# Designing a minibinder for an iron complex substrate-binding protein

The target is the substrate-binding protein of an iron complex transport system from Actinomycetes, possibly just one domain of it.

Target sequence: MGTGDKRTAAVLYPTVGGGVTYAYGSTSMAHPQLEAAGFTNVFAESKERVFEVTLEELLGRNPDVLILLYSDGDPKAVEQAVTSLPGTEKLKAVASGNVLPQLFNFTEPPSPLSVDGLEKIVTRFQAPA

The starting design is a helical minibinder of 63 residues.

Starting sequence: DEDYDEEFKKASKKDPKEVEKFKKALEKKDKKAEKIKDPKLRRILRRAFRVGFKAFLKRYLLQ

Modelled complex:
Amino acid sequence: MGTGDKRTAAVLYPTVGGGVTYAYGSTSMAHPQLEAAGFTNVFAESKERVFEVTLEELLGRNPDVLILLYSDGDPKAVEQAVTSLPGTEKLKAVASGNVLPQLFNFTEPPSPLSVDGLEKIVTRFQAPA
Amino acid sequence: DEDYDEEFKKASKKDPKEVEKFKKALEKKDKKAEKIKDPKLRRILRRAFRVGFKAFLKRYLLQ
Repeated sequence: MGTGDKRTAAVLYPTVGGGVTYAYGSTSMAHPQLEAAGFTNVFAESKERVFEVTLEELLGRNPDVLILLYSDGDPKAVEQAVTSLPGTEKLKAVASGNVLPQLFNFTEPPSPLSVDGLEKIVTRFQAPA
Repeated sequence: DEDYDEEFKKASKKDPKEVEKFKKALEKKDKKAEKIKDPKLRRILRRAFRVGFKAFLKRYLLQ
């Protein structure tokens, strides 16, 4: 019984304290991971692997889901670094709580760890509660 | 449903060790997903792993 909803998503790397947020385009490993999880990457038309994104650009795309990459530290602090910025409360993903911090190595490097990252995304967003 | 044997063969020639590691990781996850009682979740995960494997091969070969 298929309502095949194809929600949108973005993979971001926020920079705590720096104010710069990076996004991932069609040549990144984040792109096929999002597609395999059943999402449309809102930055799929960008040919750059990784690039700076503004809040205005993100609001214009307004993804249903955000995956926030980080390399160290507390995943809650990474999520807070994004959700505490003025204006991010207008994002659907933030307002609905559809924000998942994920270790960088589970998504971007071309490695078998990306299977673990894919499982986490699907389990969080495609599983029954 | 597409045949990706050709992409698998090309990737395996370039880096058989890494491709084997990825294949084994996928097989382990697929076996775990087989035991999931909810048939919707089971189907979604098993499909995601298959699509993800094909996507990984394509991205790996483009490097």

The site on the target combines a stretch from T27 to A36 with another from P110 to P128, both partly helical. It offers hydrophobic side chains such as M29, V115, L118 and V122, bordered by acidic D116 and E119. The binder faces it with helices 2 and 3.

All structures and binding effects here are inferred by computation, not observed. Each trial mutates the template, the best binder so far, and is compared with it. Mutations are always in the binder, and the residues they contact belong to the target.

## Trial 1

Binder A25, on helix 2, grazes target P112 and V115, while loop residue D38 grazes target P128. What follows from A to Q at position 25 and D to E at position 38?

Prediction: The calculation has no real preference, and the template stays. Q25 rests against P112 and V115 and hydrogen-bonds to D116, and E38 reaches P128. Added contacts alone evidently do not ensure a better design.

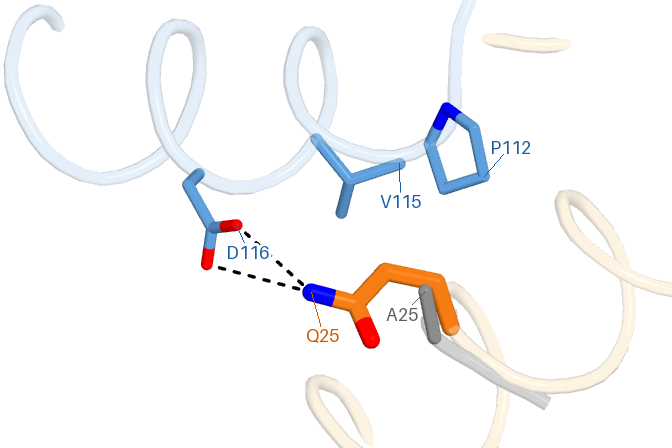
A to Q at position 25 beside target P112, V115 and D116, with the old side chain gray, the new one orange and target residues blue. Dashes in these pictures mark polar contacts in a single prediction; only those that persist from model to model count as bonds in the text.

## Trial 2

Binder E18, on helix 2, lies against target P112, and L41, on helix 3, against target A127. What do E to Q at position 18 and L to F at position 41 do?

Prediction: The pair is favored by the calculation and becomes the template. Q18 hydrogen-bonds to the P110 backbone, and F41 spreads across V122, T123, Q126, A127 and P128. The broad ring probably covers this helix end better than leucine does, although either mutation could contribute.

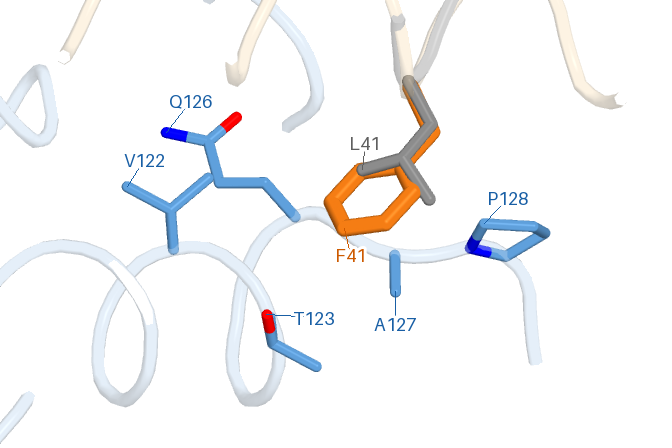
L to F at position 41, with target V122, T123 and Q126 to P128.

## Trial 3

Binder A21 is not yet present: position 21 holds a lysine that skims target P112. G52, on helix 3, hardly reaches target A36 and L118. How do K to A at position 21 and G to L at position 52 fare?

Prediction: The calculation favors them, and both carry forward. A21 remains peripheral, while L52 nestles among Q33, S114, V115 and L118. Leucine plausibly fills space that glycine leaves empty, outweighing the contacts that binder F56 loses with target M29 and S114.

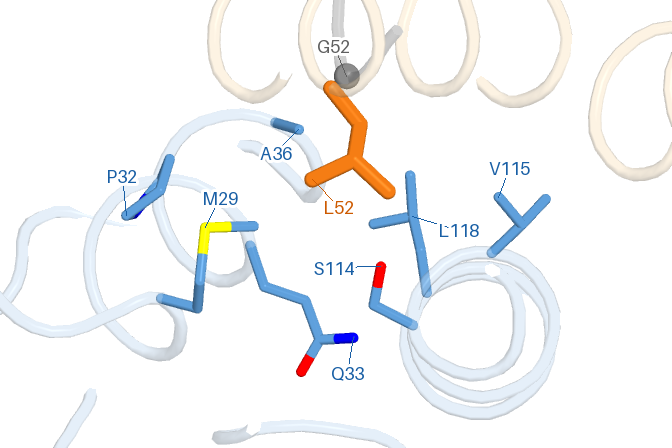
G to L at position 52, with target Q33, S114, V115, L118 and their neighbors.

## Trial 4

Binder F41 covers the target patch from V122 to P128, and L52 sits by target V115 and L118. What happens with F to L at position 41 and L to G at position 52?

Prediction: This double reversion is disfavored, so the template holds. L41 retains only A127, and G52 scarcely meets the target. The larger side chains appear to matter, at least jointly.

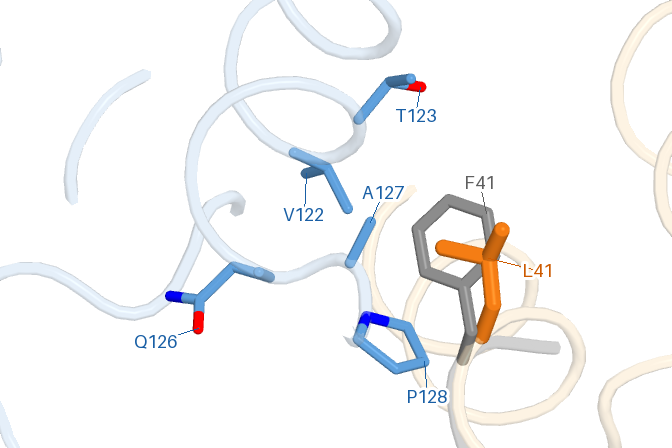
F to L at position 41, with target V122, T123 and Q126 to P128.

## Trial 5

Binder K40 touches target M1, and its neighbor F41 lies across the V122 patch. What is the effect of K to Y at position 40 and F to D at position 41?

Prediction: The calculation strongly disfavors the pair. Y40 only brushes A127, D41 keeps just Q126, and binder I44 loses Q126. A short, charged side chain is probably a poor cover for this largely nonpolar surface.

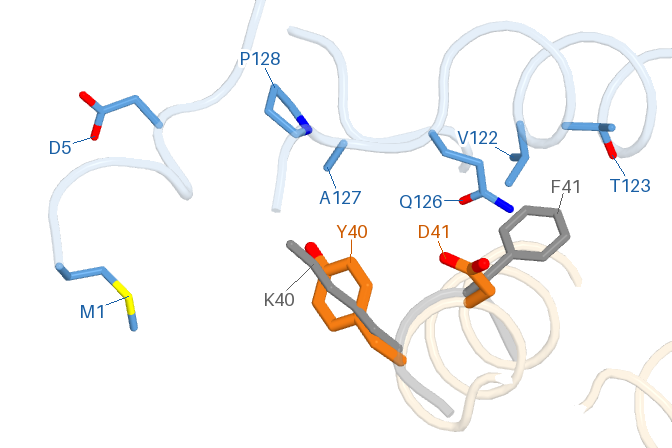
K to Y at position 40 and F to D at position 41, with target M1, D5 and the V122 to P128 patch.

## Trial 6

Binder A25 lightly touches target P112 and V115. K29, a turn along helix 2, lies against target V115 and forms salt bridges with D116 and E119. How do A to V at position 25 and K to H at position 29 compare?

Prediction: They are disfavored and dropped. V25 sits closer against P112 and V115, and H29 hydrogen-bonds to D116, but the salt bridges disappear. Shorter and mostly neutral, histidine likely suits the acidic pair less well than lysine.

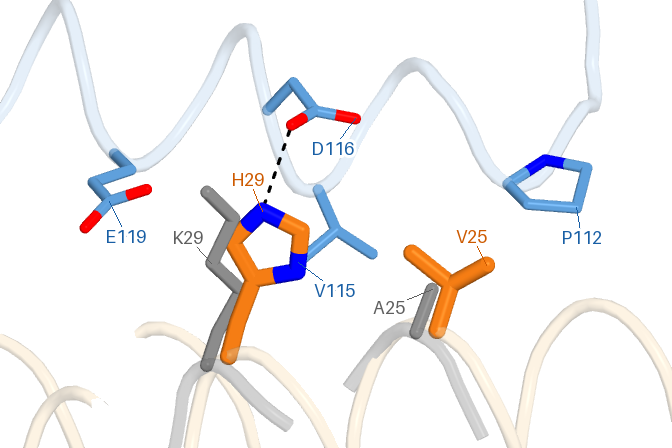
A to V at position 25 and K to H at position 29, with target P112, V115, D116 and E119.

## Trial 7

Binder A21 skims target P112, F49 on helix 3 presses against target V115 and E119, and Y60 has no lasting contact. What comes of A to F at position 21, F to L at position 49 and Y to R at position 60?

Prediction: The set is disfavored by the calculation. F21 and R60 make only glancing contacts, and L49 just reaches V115 and L118. Thinner packing at position 49 is a plausible cause.

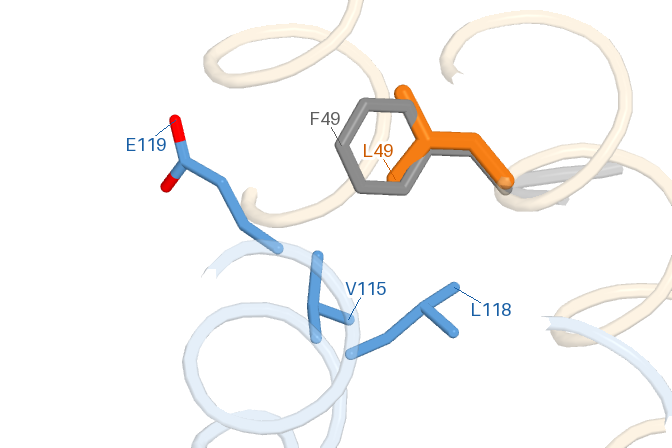
F to L at position 49, with target V115, L118 and E119.

## Trial 8

On helix 3, binder V51 touches target A36, and R59 touches target M29 and P110. What about V to N at position 51 and R to Y at position 59?

Prediction: The calculation rates this about level, leaving the template unchanged. N51 still meets A36, while Y59 makes no consistent contact. The arginine's contacts seem dispensable.

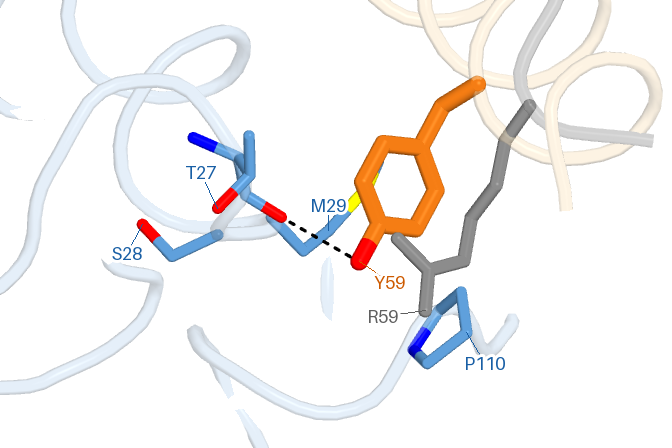
R to Y at position 59, with target T27, S28, M29 and P110.

## Trial 9

Binder F22, on helix 2, covers target S111, P112 and V115. A48, on helix 3, sits against target L118. How does the design respond to F to K at position 22 and A to Y at position 48?

Prediction: It is heavily disfavored, and the binder shifts position. K22 keeps only P112. Y48 reaches from M29 to L118 and hydrogen-bonds to S114, but binder Q18 loses its hydrogen bond and K29 its salt bridge to E119. The tyrosine may force the shift, while lysine gives up aromatic packing.

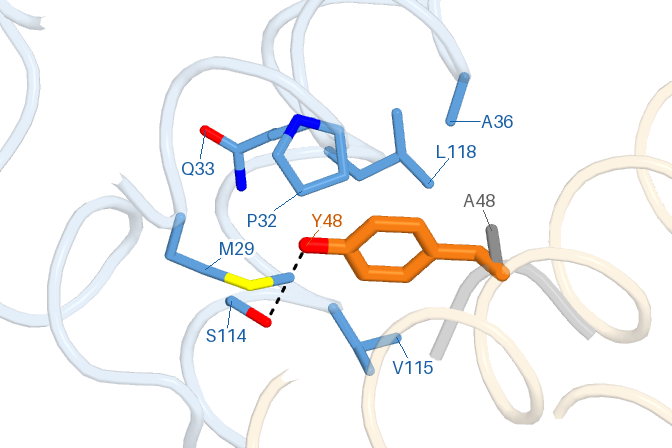
A to Y at position 48, with the old binder overlaid on the new pose, near target M29, Q33, S114 and L118.

## Trial 10

Binder A48 meets target L118, F49 meets target V115 and E119, and F56 meets target P110. Where do A to N at position 48, F to M at position 49 and F to M at position 56 lead?

Prediction: The calculation strongly disfavors them and cannot place the binder reliably, so new contacts cannot be read. A polar group facing L118 and the loss of the rings are both possible causes.

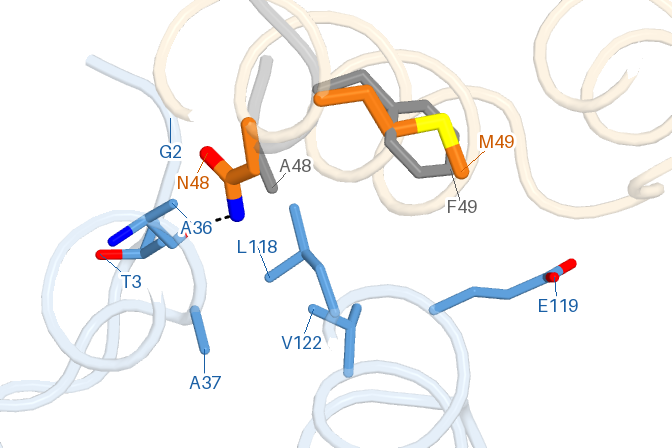
A to N at position 48 and F to M at position 49, with target residues including A36, L118, E119 and V122.

## Trial 11

Along helix 3, binder I44 touches target M1 and Q126, L52 lies among target Q33, S114, V115 and L118, and A55 meets target P32. What results from I to N at position 44, L to T at position 52 and A to F at position 55?

Prediction: The trio is disfavored by a wide margin. N44 and T52 make only faint contacts, while F55 stays against P32. The smaller or more polar replacements probably strip away hydrophobic packing, though crowding by F55 cannot be excluded.

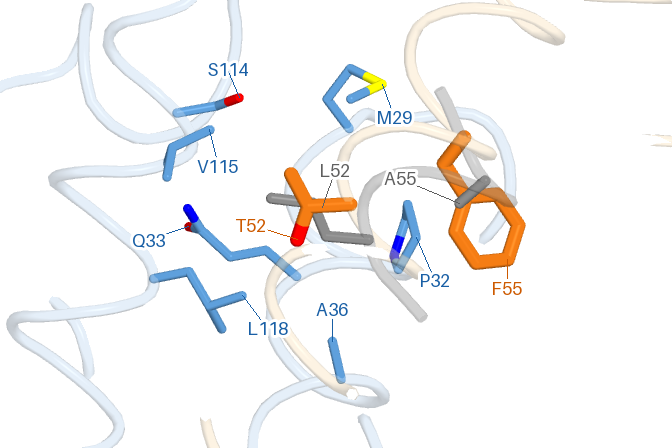
L to T at position 52 and A to F at position 55, with target P32, Q33, V115, L118 and their neighbors.

## Trial 12

Binder Q18 hydrogen-bonds to the backbone of target P110, and R59 lies against target M29 and P110. What changes with Q to A at position 18 and R to Y at position 59?

Prediction: The result is neither favored nor disfavored, and the template remains. A18 loses touch with the target, while Y59 this time keeps the arginine's partners. The Q18 hydrogen bond appears not to be essential.

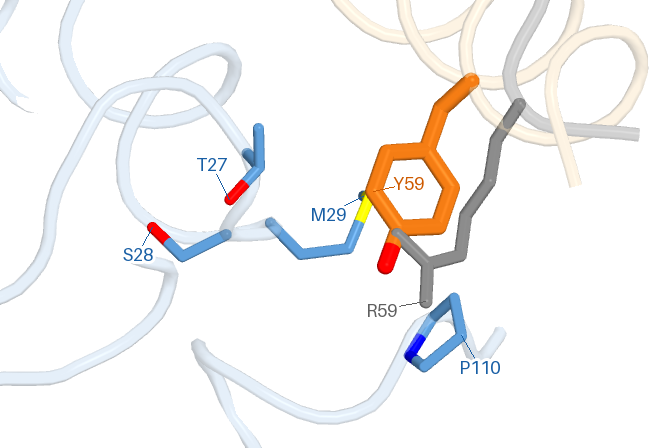
R to Y at position 59, with target T27 to M29 and P110.

## Trial 13

Binder A25 brushes target P112 and V115, and A48 faces target L118. How do A to M at position 25 and A to M at position 48 perform?

Prediction: The calculation disfavors them sharply. M25 reaches V115 and D116, while M48 leaves L118 for A36, A37 and V122. Binder Q18 loses its hydrogen bond and I44 loses Q126, suggesting that the added bulk disturbs how the helices sit.

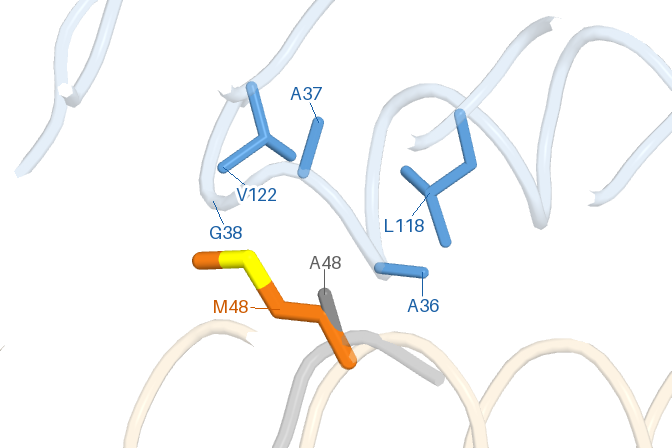
A to M at position 48, with target A36 to G38, L118 and V122.

## Trial 14

On helix 3, binder L45 contacts target V122, A48 contacts target L118 and V51 contacts target A36. What is the outcome of L to H at position 45, A to M at position 48 and V to L at position 51?

Prediction: These are strongly disfavored. H45 gives up V122 and only grazes E119, M48 turns toward A36, A37, V122 and Q126, and L51 keeps A36. Crowding at position 48 is a likely factor, alongside lost hydrophobic contact at 45.

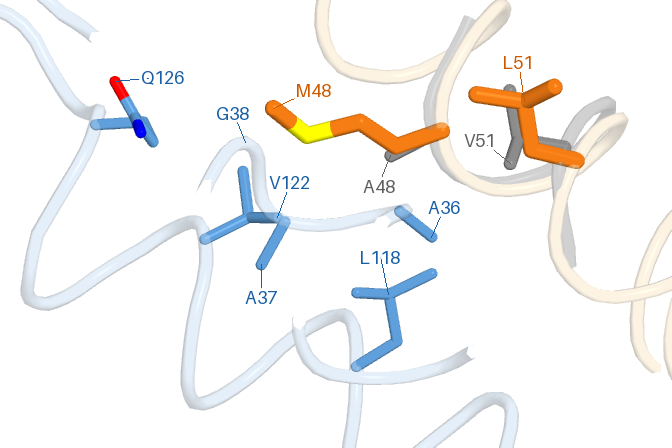
A to M at position 48 and V to L at position 51, with target A36 to G38, L118, V122 and Q126.

## Trial 15

Binder K32 forms a salt bridge with target E119, F41 covers the V122 patch, and A48 meets target L118. What follows from K to Y at position 32, F to P at position 41 and A to D at position 48?

Prediction: The set is heavily disfavored, and no trustworthy binding arrangement emerges. Proline may distort helix 3, and aspartate would put charge against a hydrophobic surface, but the effects cannot be separated.

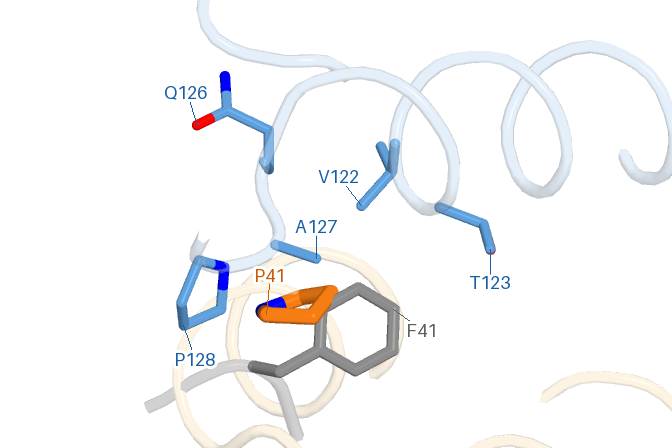
F to P at position 41, with target V122, T123 and Q126 to P128.

## Trial 16

Binder F22 rests on target S111, P112 and V115, and F41 on the V122 patch. How are F to H at position 22 and F to Y at position 41 received?

Prediction: The calculation strongly disfavors the pair. H22 hydrogen-bonds to the S111 backbone but loses V115, and binder Q18 loses its hydrogen bond. Y41 keeps the ring's contacts and adds a hydrogen bond to T123. Suspicion falls mainly on position 22, though burying the tyrosine hydroxyl could also cost something.

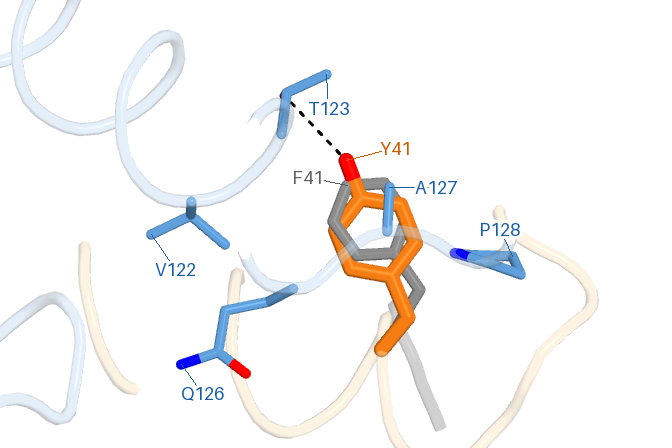
F to Y at position 41, with target V122, T123 and Q126 to P128.

## Trial 17

Binder D38 touches target P128, A55 touches target P32, and R59 touches target M29 and P110. What do D to N at position 38, A to G at position 55 and R to H at position 59 bring?

Prediction: They are favored by the calculation, and all enter the template. N38 keeps P128, and G55 only skims P32. H59 lies against S28, M29 and P110 and hydrogen-bonds to the T27 backbone. Binder F22 gains M29, although K32 loses its salt bridge. More compact side chains may let helix 3 settle better, but no single mutation can be credited.

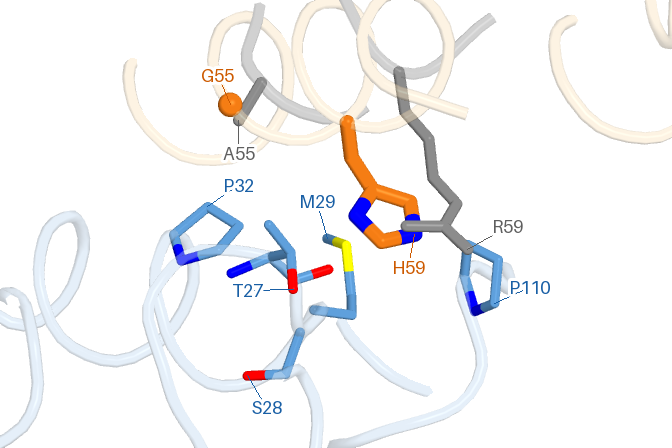
A to G at position 55 and R to H at position 59, with target T27 to M29, P32 and P110.

## Trial 18

Binder Q18 hydrogen-bonds to target P110, and A48 sits against target L118. What happens with Q to M at position 18 and A to V at position 48?

Prediction: The calculation disfavors the pair, so neither is kept. M18 trades the hydrogen bond for contact with P112. V48 adds A36 and V122, yet binder F22 loses M29 and I44 loses Q126. Since position 18 tolerates alanine in trial 12, even valine may be too large at 48.

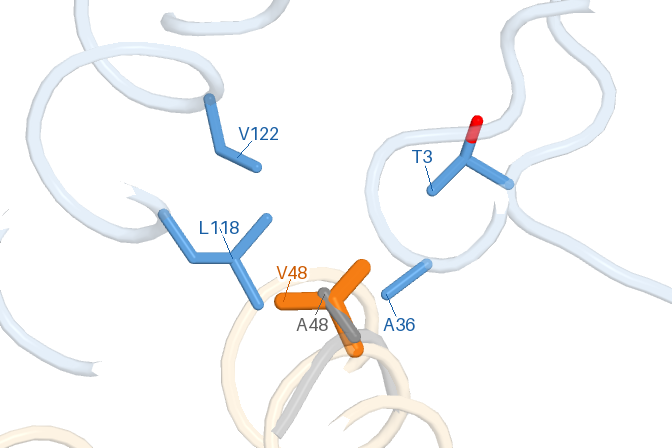
A to V at position 48, with target T3, A36, L118 and V122.

## Trial 19

Binder L26, on helix 2, touches target V115, while K54, on helix 3, has no lasting contact. What is the effect of L to V at position 26 and K to R at position 54?

Prediction: The pair is favored and becomes the template. V26 still touches V115, and R54 makes no regular contact, so the contacts do not explain the gain.

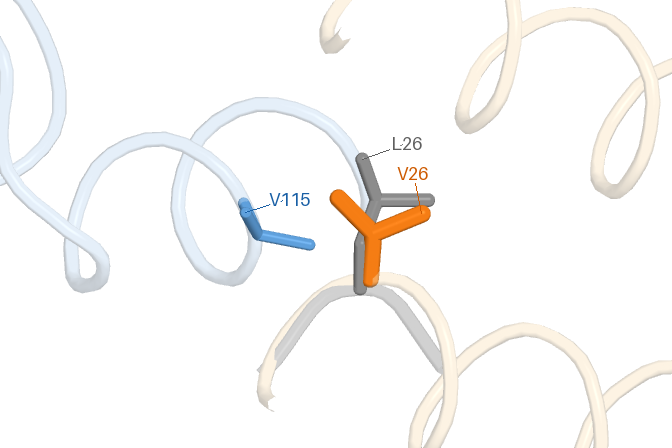
L to V at position 26, with target V115.

## The final design

The design from trial 19 is the best overall. The calculation strongly favors it over the start and models its interface with confidence. It carries Q18 and F41 from trial 2, A21 and L52 from trial 3, N38, G55 and H59 from trial 17, and V26 and R54 from trial 19.

Final sequence: DEDYDEEFKKASKKDPKQVEAFKKAVEKKDKKAEKIKNPKFRRILRRAFRVLFRGFLKHYLLQ

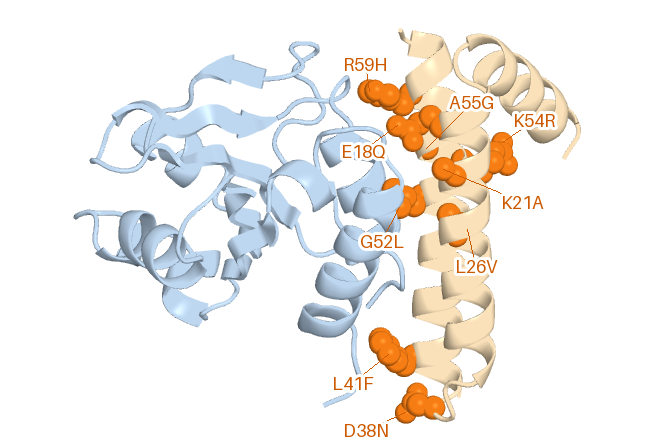
The final complex, with the target pale blue, the binder pale orange and side chains that differ from the start as orange spheres.

## What this target wants

The predictions favor a hydrophobic face shaped closely to the site, though every trial combines mutations, so individual roles are inferred. Binder F22 and F49 supply rings around target V115, L52 fills the space beside target L118, and F41 covers the patch from V122 to P128, supported by I44 and L45. Binder K29 provides a long, positive side chain for target D116 and E119.

Position 48 appears to need a very small side chain: every design that replaces its alanine is disfavored. The edges seem more forgiving, with some substitutions tolerated at positions 18, 38, 51 and 59, and G55 with H59 forming part of a favored combination.

The predictions argue against bulk or charge at 48, polar replacements at 22, 41, 44, 45 and 52, and giving up the ring at 49 or the charge at 29. Extra contacts or hydrogen bonds offer little predicted benefit when they come at the expense of this central packing.